Q: How does an antibody grip a surface where acidic side chains, which favor water, lie beside nonpolar ones and a stretch of strand? That is the problem posed by this site on a type II toxin-antitoxin system RelE/ParE family toxin from Aeromonas hydrophila.

The target: MFNVSITQTAIECALDIEAFNTPKLGQDKAQALAESLLDDAEEHLSENPMRFRVCPSLASFGVVIRERIDDRRYRTLFSVDEVKGSVEVLLILHERQDIQGALTRHLLSYKLE

The starting antibody Fv: VH: EVQLQESGAELMKPGASVKISCKATGYSFTDKRMEWIKQRPGHSLEWIGEINMDSGRPYYNEKVKGKVTFTADASSNTAYMQLSSLTSEDSAVYYCARGKYQVNYWGQGTTLTVSS VL: DIELTQSPATLSVTPGDSVSLSCRASQSVEANLHWYQQKSHESPRLLIKYAAILVSGIPSRFSGSGSGTDFTLSINSVETEDFGVYFCQQKYGSQVTFGGGTKLDIK

Predicted structure:
Amino acid sequence: MFNVSITQTAIECALDIEAFNTPKLGQDKAQALAESLLDDAEEHLSENPMRFRVCPSLASFGVVIRERIDDRRYRTLFSVDEVKGSVEVLLILHERQDIQGALTRHLLSYKLE
Amino acid sequence: EVQLQESGAELMKPGASVKISCKATGYSFTDKRMEWIKQRPGHSLEWIGEINMDSGRPYYNEKVKGKVTFTADASSNTAYMQLSSLTSEDSAVYYCARGKYQVNYWGQGTTLTVSS
Amino acid sequence: DIELTQSPATLSVTPGDSVSLSCRASQSVEANLHWYQQKSHESPRLLIKYAAILVSGIPSRFSGSGSGTDFTLSINSVETEDFGVYFCQQKYGSQVTFGGGTKLDIK
Repeated sequence: MFNVSITQTAIECALDIEAFNTPKLGQDKAQALAESLLDDAEEHLSENPMRFRVCPSLASFGVVIRERIDDRRYRTLFSVDEVKGSVEVLLILHERQDIQGALTRHLLSYKLE
Repeated sequence: EVQLQESGAELMKPGASVKISCKATGYSFTDKRMEWIKQRPGHSLEWIGEINMDSGRPYYNEKVKGKVTFTADASSNTAYMQLSSLTSEDSAVYYCARGKYQVNYWGQGTTLTVSS
Repeated sequence: DIELTQSPATLSVTPGDSVSLSCRASQSVEANLHWYQQKSHESPRLLIKYAAILVSGIPSRFSGSGSGTDFTLSINSVETEDFGVYFCQQKYGSQVTFGGGTKLDIK
């Protein structure tokens, strides 16, 4: 079992998704969507997170960032530390969002730590 | 609906050992962890550790290492916590709970009283 | 280990008041901070997860904010059913810790 941690940026992503969907779905359903994205990340990434592919568009930076795409077309971007047995959820984005722009700034900060 | 039923209250003497059970029934989440939490009267909650209900692998708070032993019986969906060498500081309510970070389900609590 | 300090220890209010409860971590936990309510003679109940995500079924008068080390639970227009003790909890590392609690009492 891997310890799944959610970054501040990932929570901000979830809140943005809630806000974006509230006019269409109503507050209750938009909140449930945001909650489910975080719950799904913990459920699916706590066991065998290495089964999910490395994000190809970011491989050129030399940092291994993996992605899970769900049936609702949301991408969960995460890193795995196999030595510590931990997963860090970095972003949750809808498929139409600019992944490379969002992650480039994030990756430079993450990699230097 | 998930329910967590703990064993009944215990009155124990110093130096004894006790085993508290927690049986899960109903629909369960895919999360296999069972948490154990201690609450002394008038005090906050204190995490004791967790056990993977399928593998039986325990993980303890470092402060209670050697005091506490977790076991699980996956066939009956029951977790056990054994406390050894009881002292008055072990007098507390002990909760089992599921879902460490999320919506969770809590047992009703088991009151342990250790008195001389 | 990450210590969580809650303040105030007790808060006395009249139903209808709006309140904010503070939780401070000894080091950054990013967003991995959760809030629980415990009413007299009951088990705790999860209210807020990941600092700001309201649990399904919890009234919308509850909200959470903050990140890193400083976190706030807010209750807009306190109702009589809200009296009890509120705890914050973290699991950023492998060790879980709880705050000391804030008791919300009727004035």

A: Every structure and outcome here comes from computation, not measurement. Numbering runs sequentially along each chain. Antibody residues are marked heavy-chain or light-chain; all others are the target's. Each variant is built on and compared with the working design, initially this Fv.

Q: What happens with heavy-chain Y101L and light-chain A31H/L54S?

A: The original residues touch Glu42, Ile11 and Gln31, respectively. The variant comes out behind in the prediction, with no reliable pose to show why.

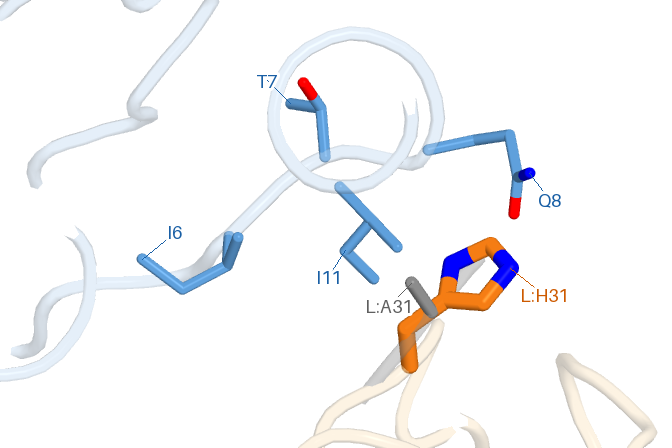
Light-chain A31H is shown near target Ile6, Thr7, Gln8 and Ile11, with the old side chain gray, the new orange and target residues blue. In every panel, a dashed line is a polar contact in that particular model; a bond that most other predictions lack is treated as absent in the text.

Q: And heavy-chain Q102R?

A: The glutamine grazes Asp39. Predicted binding is about the same, so the mutation is dropped. Arginine rests against Asp39 without forming a salt bridge.

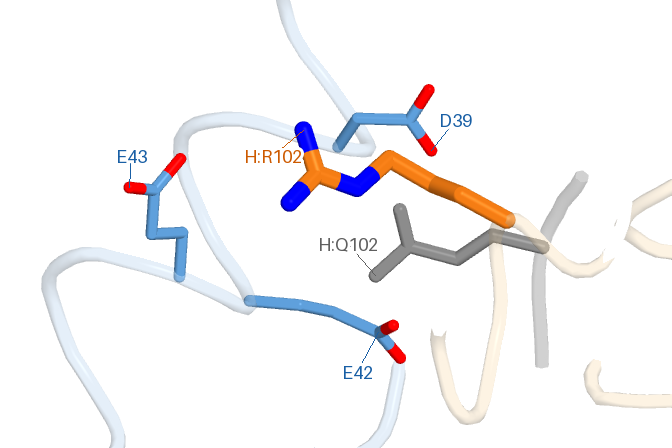
Heavy-chain Q102R appears with target Asp39, Glu42 and Glu43.

Q: What about heavy-chain R33E with light-chain E30R/S56N?

A: The arginine pairs with Glu42, the glutamate contacts Thr7 and Gln8 near like-charged Glu88, and the serine's backbone hydrogen-bonds to Glu35. The modelled interface deteriorates. No dependable pose emerges, though swapping Glu42's partner for an acid could introduce repulsion.

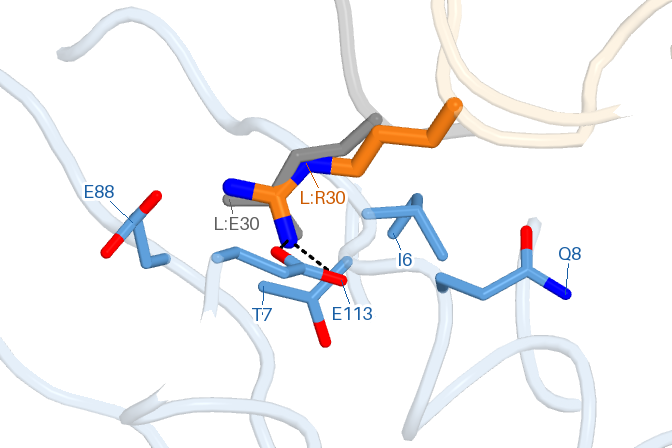
Light-chain E30R appears with target Thr7, Gln8 and Glu88.

Q: How does heavy-chain Y101S fare?

A: This CDR-H3 tyrosine lies against Glu42. The mutation is predicted to strengthen binding and enters the working design. Serine hydrogen-bonds to Glu42 through both backbone and side chain, and heavy-chain Lys100 gains contact there too. The carboxylate probably prefers well-placed donors to an aromatic ring.

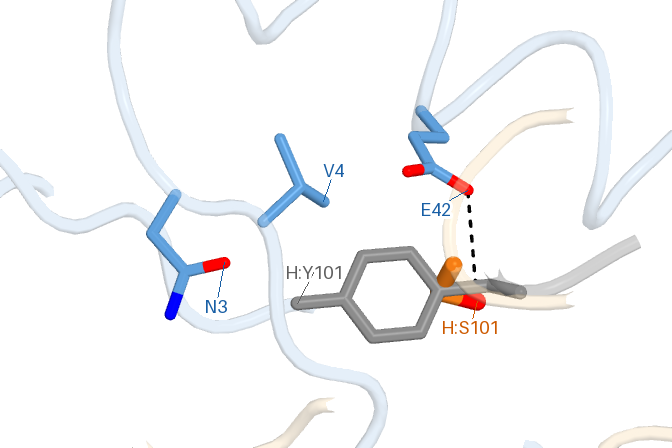
Heavy-chain Y101S appears with target Asn3, Val4 and Glu42.

Q: And heavy-chain K100R/S101K with light-chain K49Y?

A: Heavy-chain Lys100 touches Asp39, Glu42 and Glu43, the serine bonds to Glu42, and light-chain Lys49, in the framework, salt-bridges Glu35 and Asp39. This combination is predicted to weaken binding. The pose shifts: the new arginine pairs with Asp39 and Glu43, the new lysine with Glu42, and tyrosine hydrogen-bonds to Glu35. Losing the framework salt bridges and some light-chain Ile53 packing may outweigh those gains.

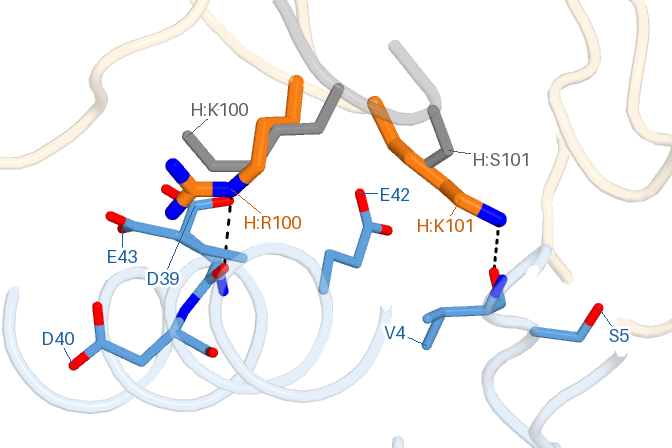
Heavy-chain K100R/S101K appears with target Asp39, Glu42 and Glu43.

Q: What of heavy-chain S101R with light-chain Y50V/L54F?

A: The serine and the CDR-L2 tyrosine both hydrogen-bond to Glu42; the tyrosine also covers Ile6, Ile11 and Leu38, and the leucine meets Gln31. The modelled interface deteriorates sharply, leaving no trustworthy pose. Valine probably cannot fill the tyrosine's double role, but its effect is not isolated.

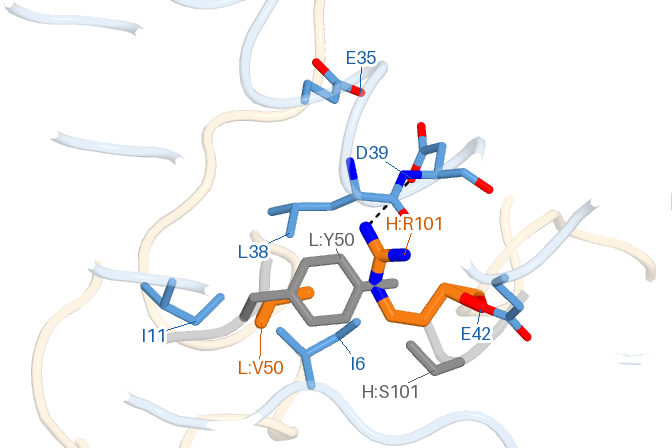
Heavy-chain S101R and light-chain Y50V appear with target Ile6, Ile11, Leu38 and Glu42.

Q: What does heavy-chain Q102R do now that serine is its neighbor?

A: The glutamine brushes Asp39 and Glu42. Again the prediction hardly moves, and glutamine stays. Arginine salt-bridges Glu42, but heavy-chain Ser101 loses its backbone bond there, suggesting an even trade.

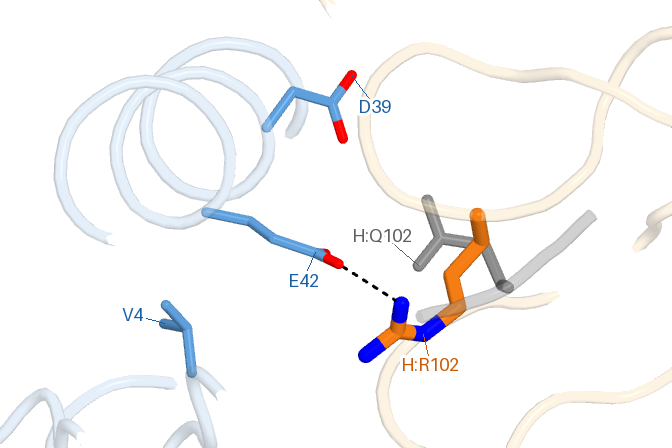
Heavy-chain Q102R appears with target Val4, Asp39 and Glu42.

Q: And heavy-chain S101K with light-chain S56L/G93R?

A: The serines hydrogen-bond to Glu42 and Glu35, respectively, and the glycine skims Asn3. The variant falls behind in the prediction. Its pose is uncertain, though removing two hydroxyls that serve target acids is a plausible cost.

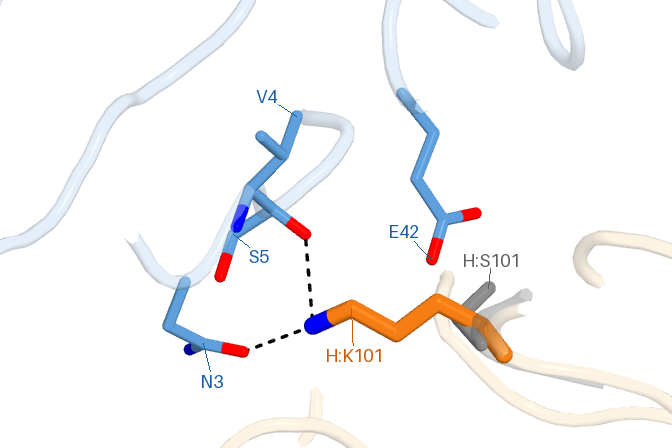
Heavy-chain S101K appears with target Asn3, Val4, Ser5 and Glu42.

Q: How about light-chain Y92T?

A: This CDR-L3 tyrosine leans on Ser5 and bonds to Asn3 through its backbone. Predicted binding holds level, and tyrosine stays. Threonine only grazes Asn3, so the ring seems dispensable in this design.

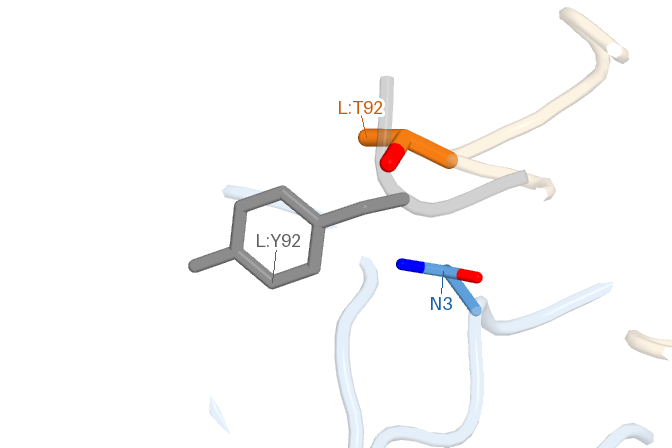
Light-chain Y92T appears near target Asn3, with the old binder laid onto the new pose.

Q: And light-chain A51L?

A: This CDR-L2 alanine has no consistent target contact. The modelled interface improves greatly, and leucine joins the working design. It only just reaches Gln8. Light-chain Tyr92 gains a hydrogen bond to Glu88, while light-chain Ile53 leaves Ile11 and light-chain Ser67 leaves Gln8. These contacts do not explain so large a gain.

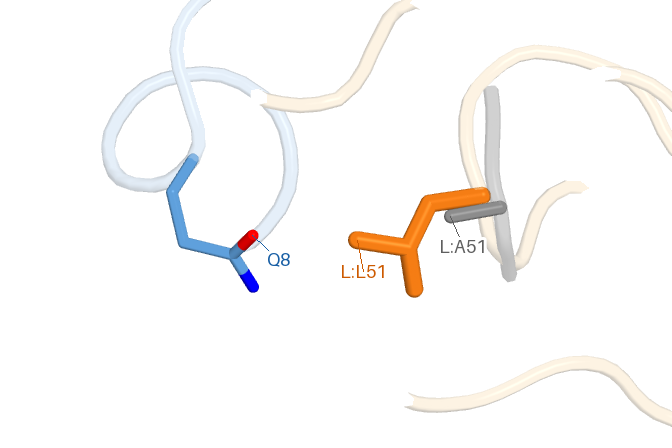
Light-chain A51L appears with target Gln8.

Q: What comes of heavy-chain R33A/S101N with light-chain N32G?

A: The arginine now only brushes Met1, the serine bonds to Glu42, and the CDR-L1 asparagine lies along Ser5 and Ile6, hydrogen-bonding to the latter's backbone. The variant comes out far behind in the prediction. The new asparagine bonds to Val4 and Glu42, but alanine and glycine make no lasting contact. Light-chain Glu30 and Ala31 also lose bonds to the target backbone, suggesting that CDR-L1 loosens from the strand.

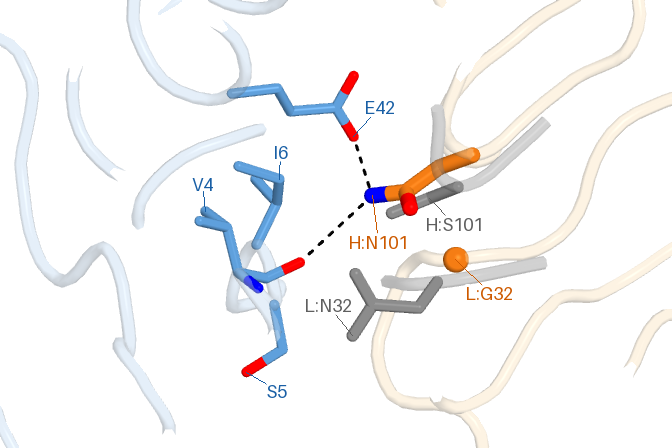
Heavy-chain S101N and light-chain N32G appear with target Val4, Ser5, Ile6 and Glu42.

Q: And heavy-chain R33P with light-chain N32G/K49D?

A: The arginine skims Met1, the asparagine holds the strand, and the lysine pairs with Glu35 and Asp39. Binding is predicted to weaken greatly. There is no reliable pose, but aspartate facing two acids would likely be repelled, and proline and glycine may disturb their loops.

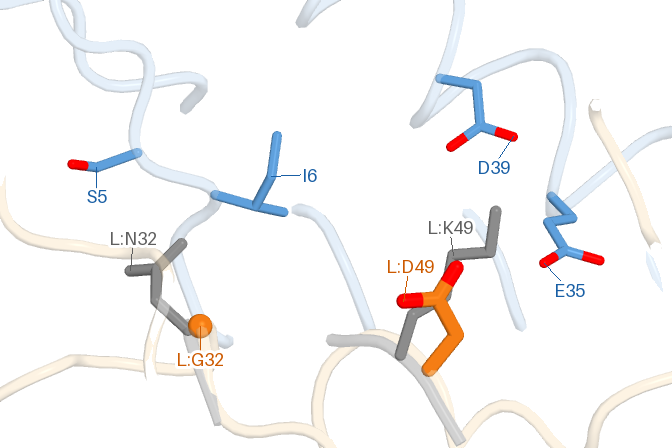
Light-chain N32G/K49D appears with target Ser5, Ile6, Glu35 and Asp39.

Q: What about heavy-chain R33L with light-chain E30K/N32I?

A: The arginine grazes Met1, while the glutamate and asparagine bond to the backbones of Gln8 and Ile6. The modelled interface deteriorates. Leucine finds no steady partner; lysine and isoleucine both rest on Ser5. The lost backbone bonds may cost more than is gained from new Asp39 contacts elsewhere or from removing an acid near Glu88.

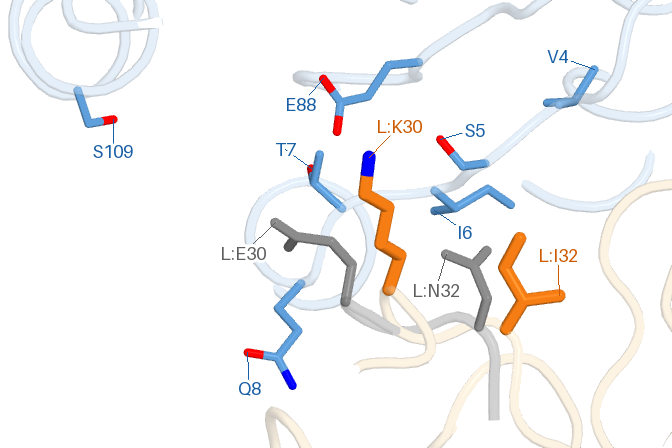
Light-chain E30K/N32I appears with target Ser5, Ile6, Gln8 and Glu88.

Q: How does light-chain I53K do?

A: The isoleucine sits against Leu15, Glu35 and Leu38. The prediction is roughly a tie, so isoleucine stays. Lysine salt-bridges Glu18 and lies along Gln31, Ala34, Glu35 and Leu38, while light-chain Tyr50 loses Ile11. The gains and losses may cancel.

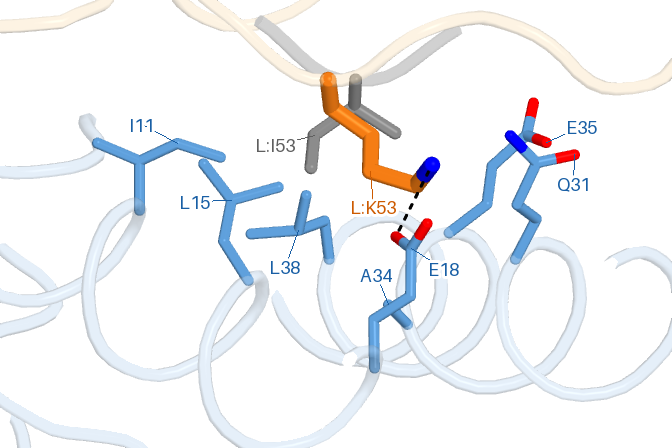
Light-chain I53K appears with target Leu15, Glu18, Glu35 and Leu38.

Q: And heavy-chain R33F/K100R with light-chain L54R?

A: The arginine brushes Met1, the lysine touches Glu42 and Glu43, and the leucine meets Gln31 through packing and a backbone bond. This variant comes out ahead in the prediction and becomes the working design. Phenylalanine settles against Met1, heavy-chain Arg100 contacts Glu42, and light-chain Arg54 adds a side-chain hydrogen bond to Gln31. Extra light-chain packing on Ile6 and Leu15 may also help, but no single mutation can be credited.

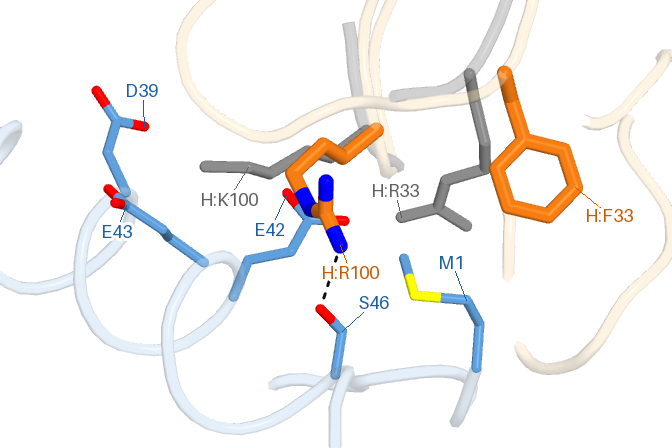
Heavy-chain R33F/K100R appears with target Met1, Asp39, Glu42 and Glu43.

Q: What happens with heavy-chain R100S and light-chain Y50L/I53V?

A: The arginine touches Glu42, the tyrosine bonds to it while covering Ile6, Ile11 and Leu38, and the isoleucine meets Leu15, Glu35 and Leu38. The mutations are predicted to weaken binding severely. Serine still touches Glu42, leucine keeps the nonpolar contacts without the hydrogen bond, and valine retains only Glu35. The missing hydroxyl and thinner packing probably both contribute.

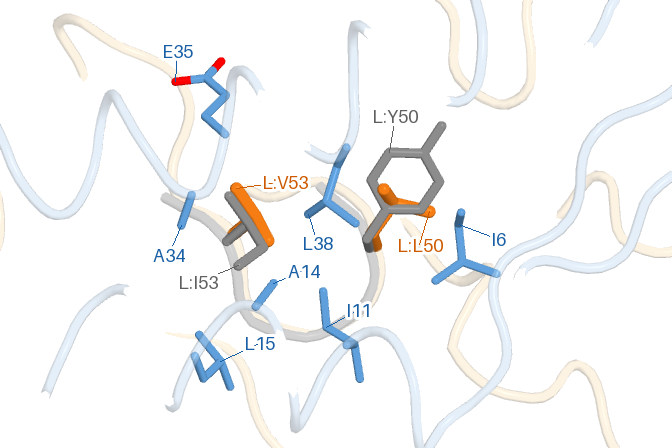
Light-chain Y50L/I53V appears with target Ile6, Ile11, Leu15, Glu35 and Leu38.

Q: Which design is best overall?

A: The one carrying heavy-chain R33F/K100R/Y101S and light-chain A51L/L54R. It comes out far ahead of the start in the prediction, with a confidently modelled interface.

Its sequences: VH: EVQLQESGAELMKPGASVKISCKATGYSFTDKFMEWIKQRPGHSLEWIGEINMDSGRPYYNEKVKGKVTFTADASSNTAYMQLSSLTSEDSAVYYCARGRSQVNYWGQGTTLTVSS VL: DIELTQSPATLSVTPGDSVSLSCRASQSVEANLHWYQQKSHESPRLLIKYLAIRVSGIPSRFSGSGSGTDFTLSINSVETEDFGVYFCQQKYGSQVTFGGGTKLDIK

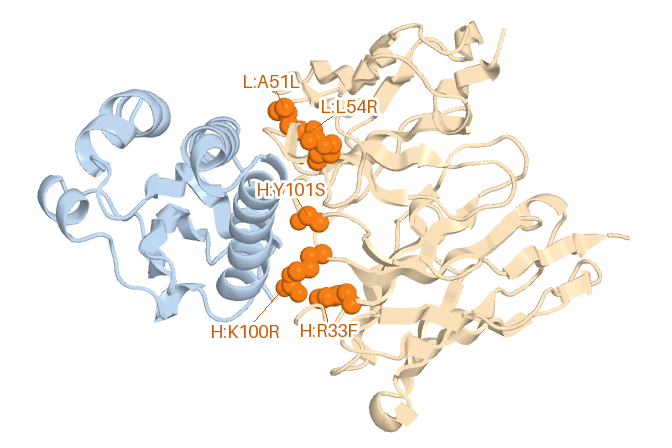
The final complex shows the target pale blue, the binder pale orange and side chains that differ from the start as orange spheres.

Q: So what does this target want from a binder?

A: The predictions favor well-placed partners for its acids: a small hydrogen-bond donor, heavy-chain Ser101, for Glu42; positive light-chain Lys49 for Glu35 and Asp39; and light-chain Ser56 for Glu35. They favor light-chain Tyr50 and Ile53 over the nonpolar patch, with the tyrosine also bonding to Glu42, though a long lysine can replace the isoleucine. Light-chain Glu30, Ala31 and Asn32 hold the target backbone around the strand. Light-chain Leu51 helps for unclear reasons, and heavy-chain Phe33 and Arg100 with light-chain Arg54 help as a set.

The predictions disfavor acids facing the acidic helix, smaller side chains over the nonpolar patch and loss of the strand's hydrogen bonds, although these warnings all rest on combined mutations. An extra salt bridge brings no predicted gain here when it displaces existing contacts.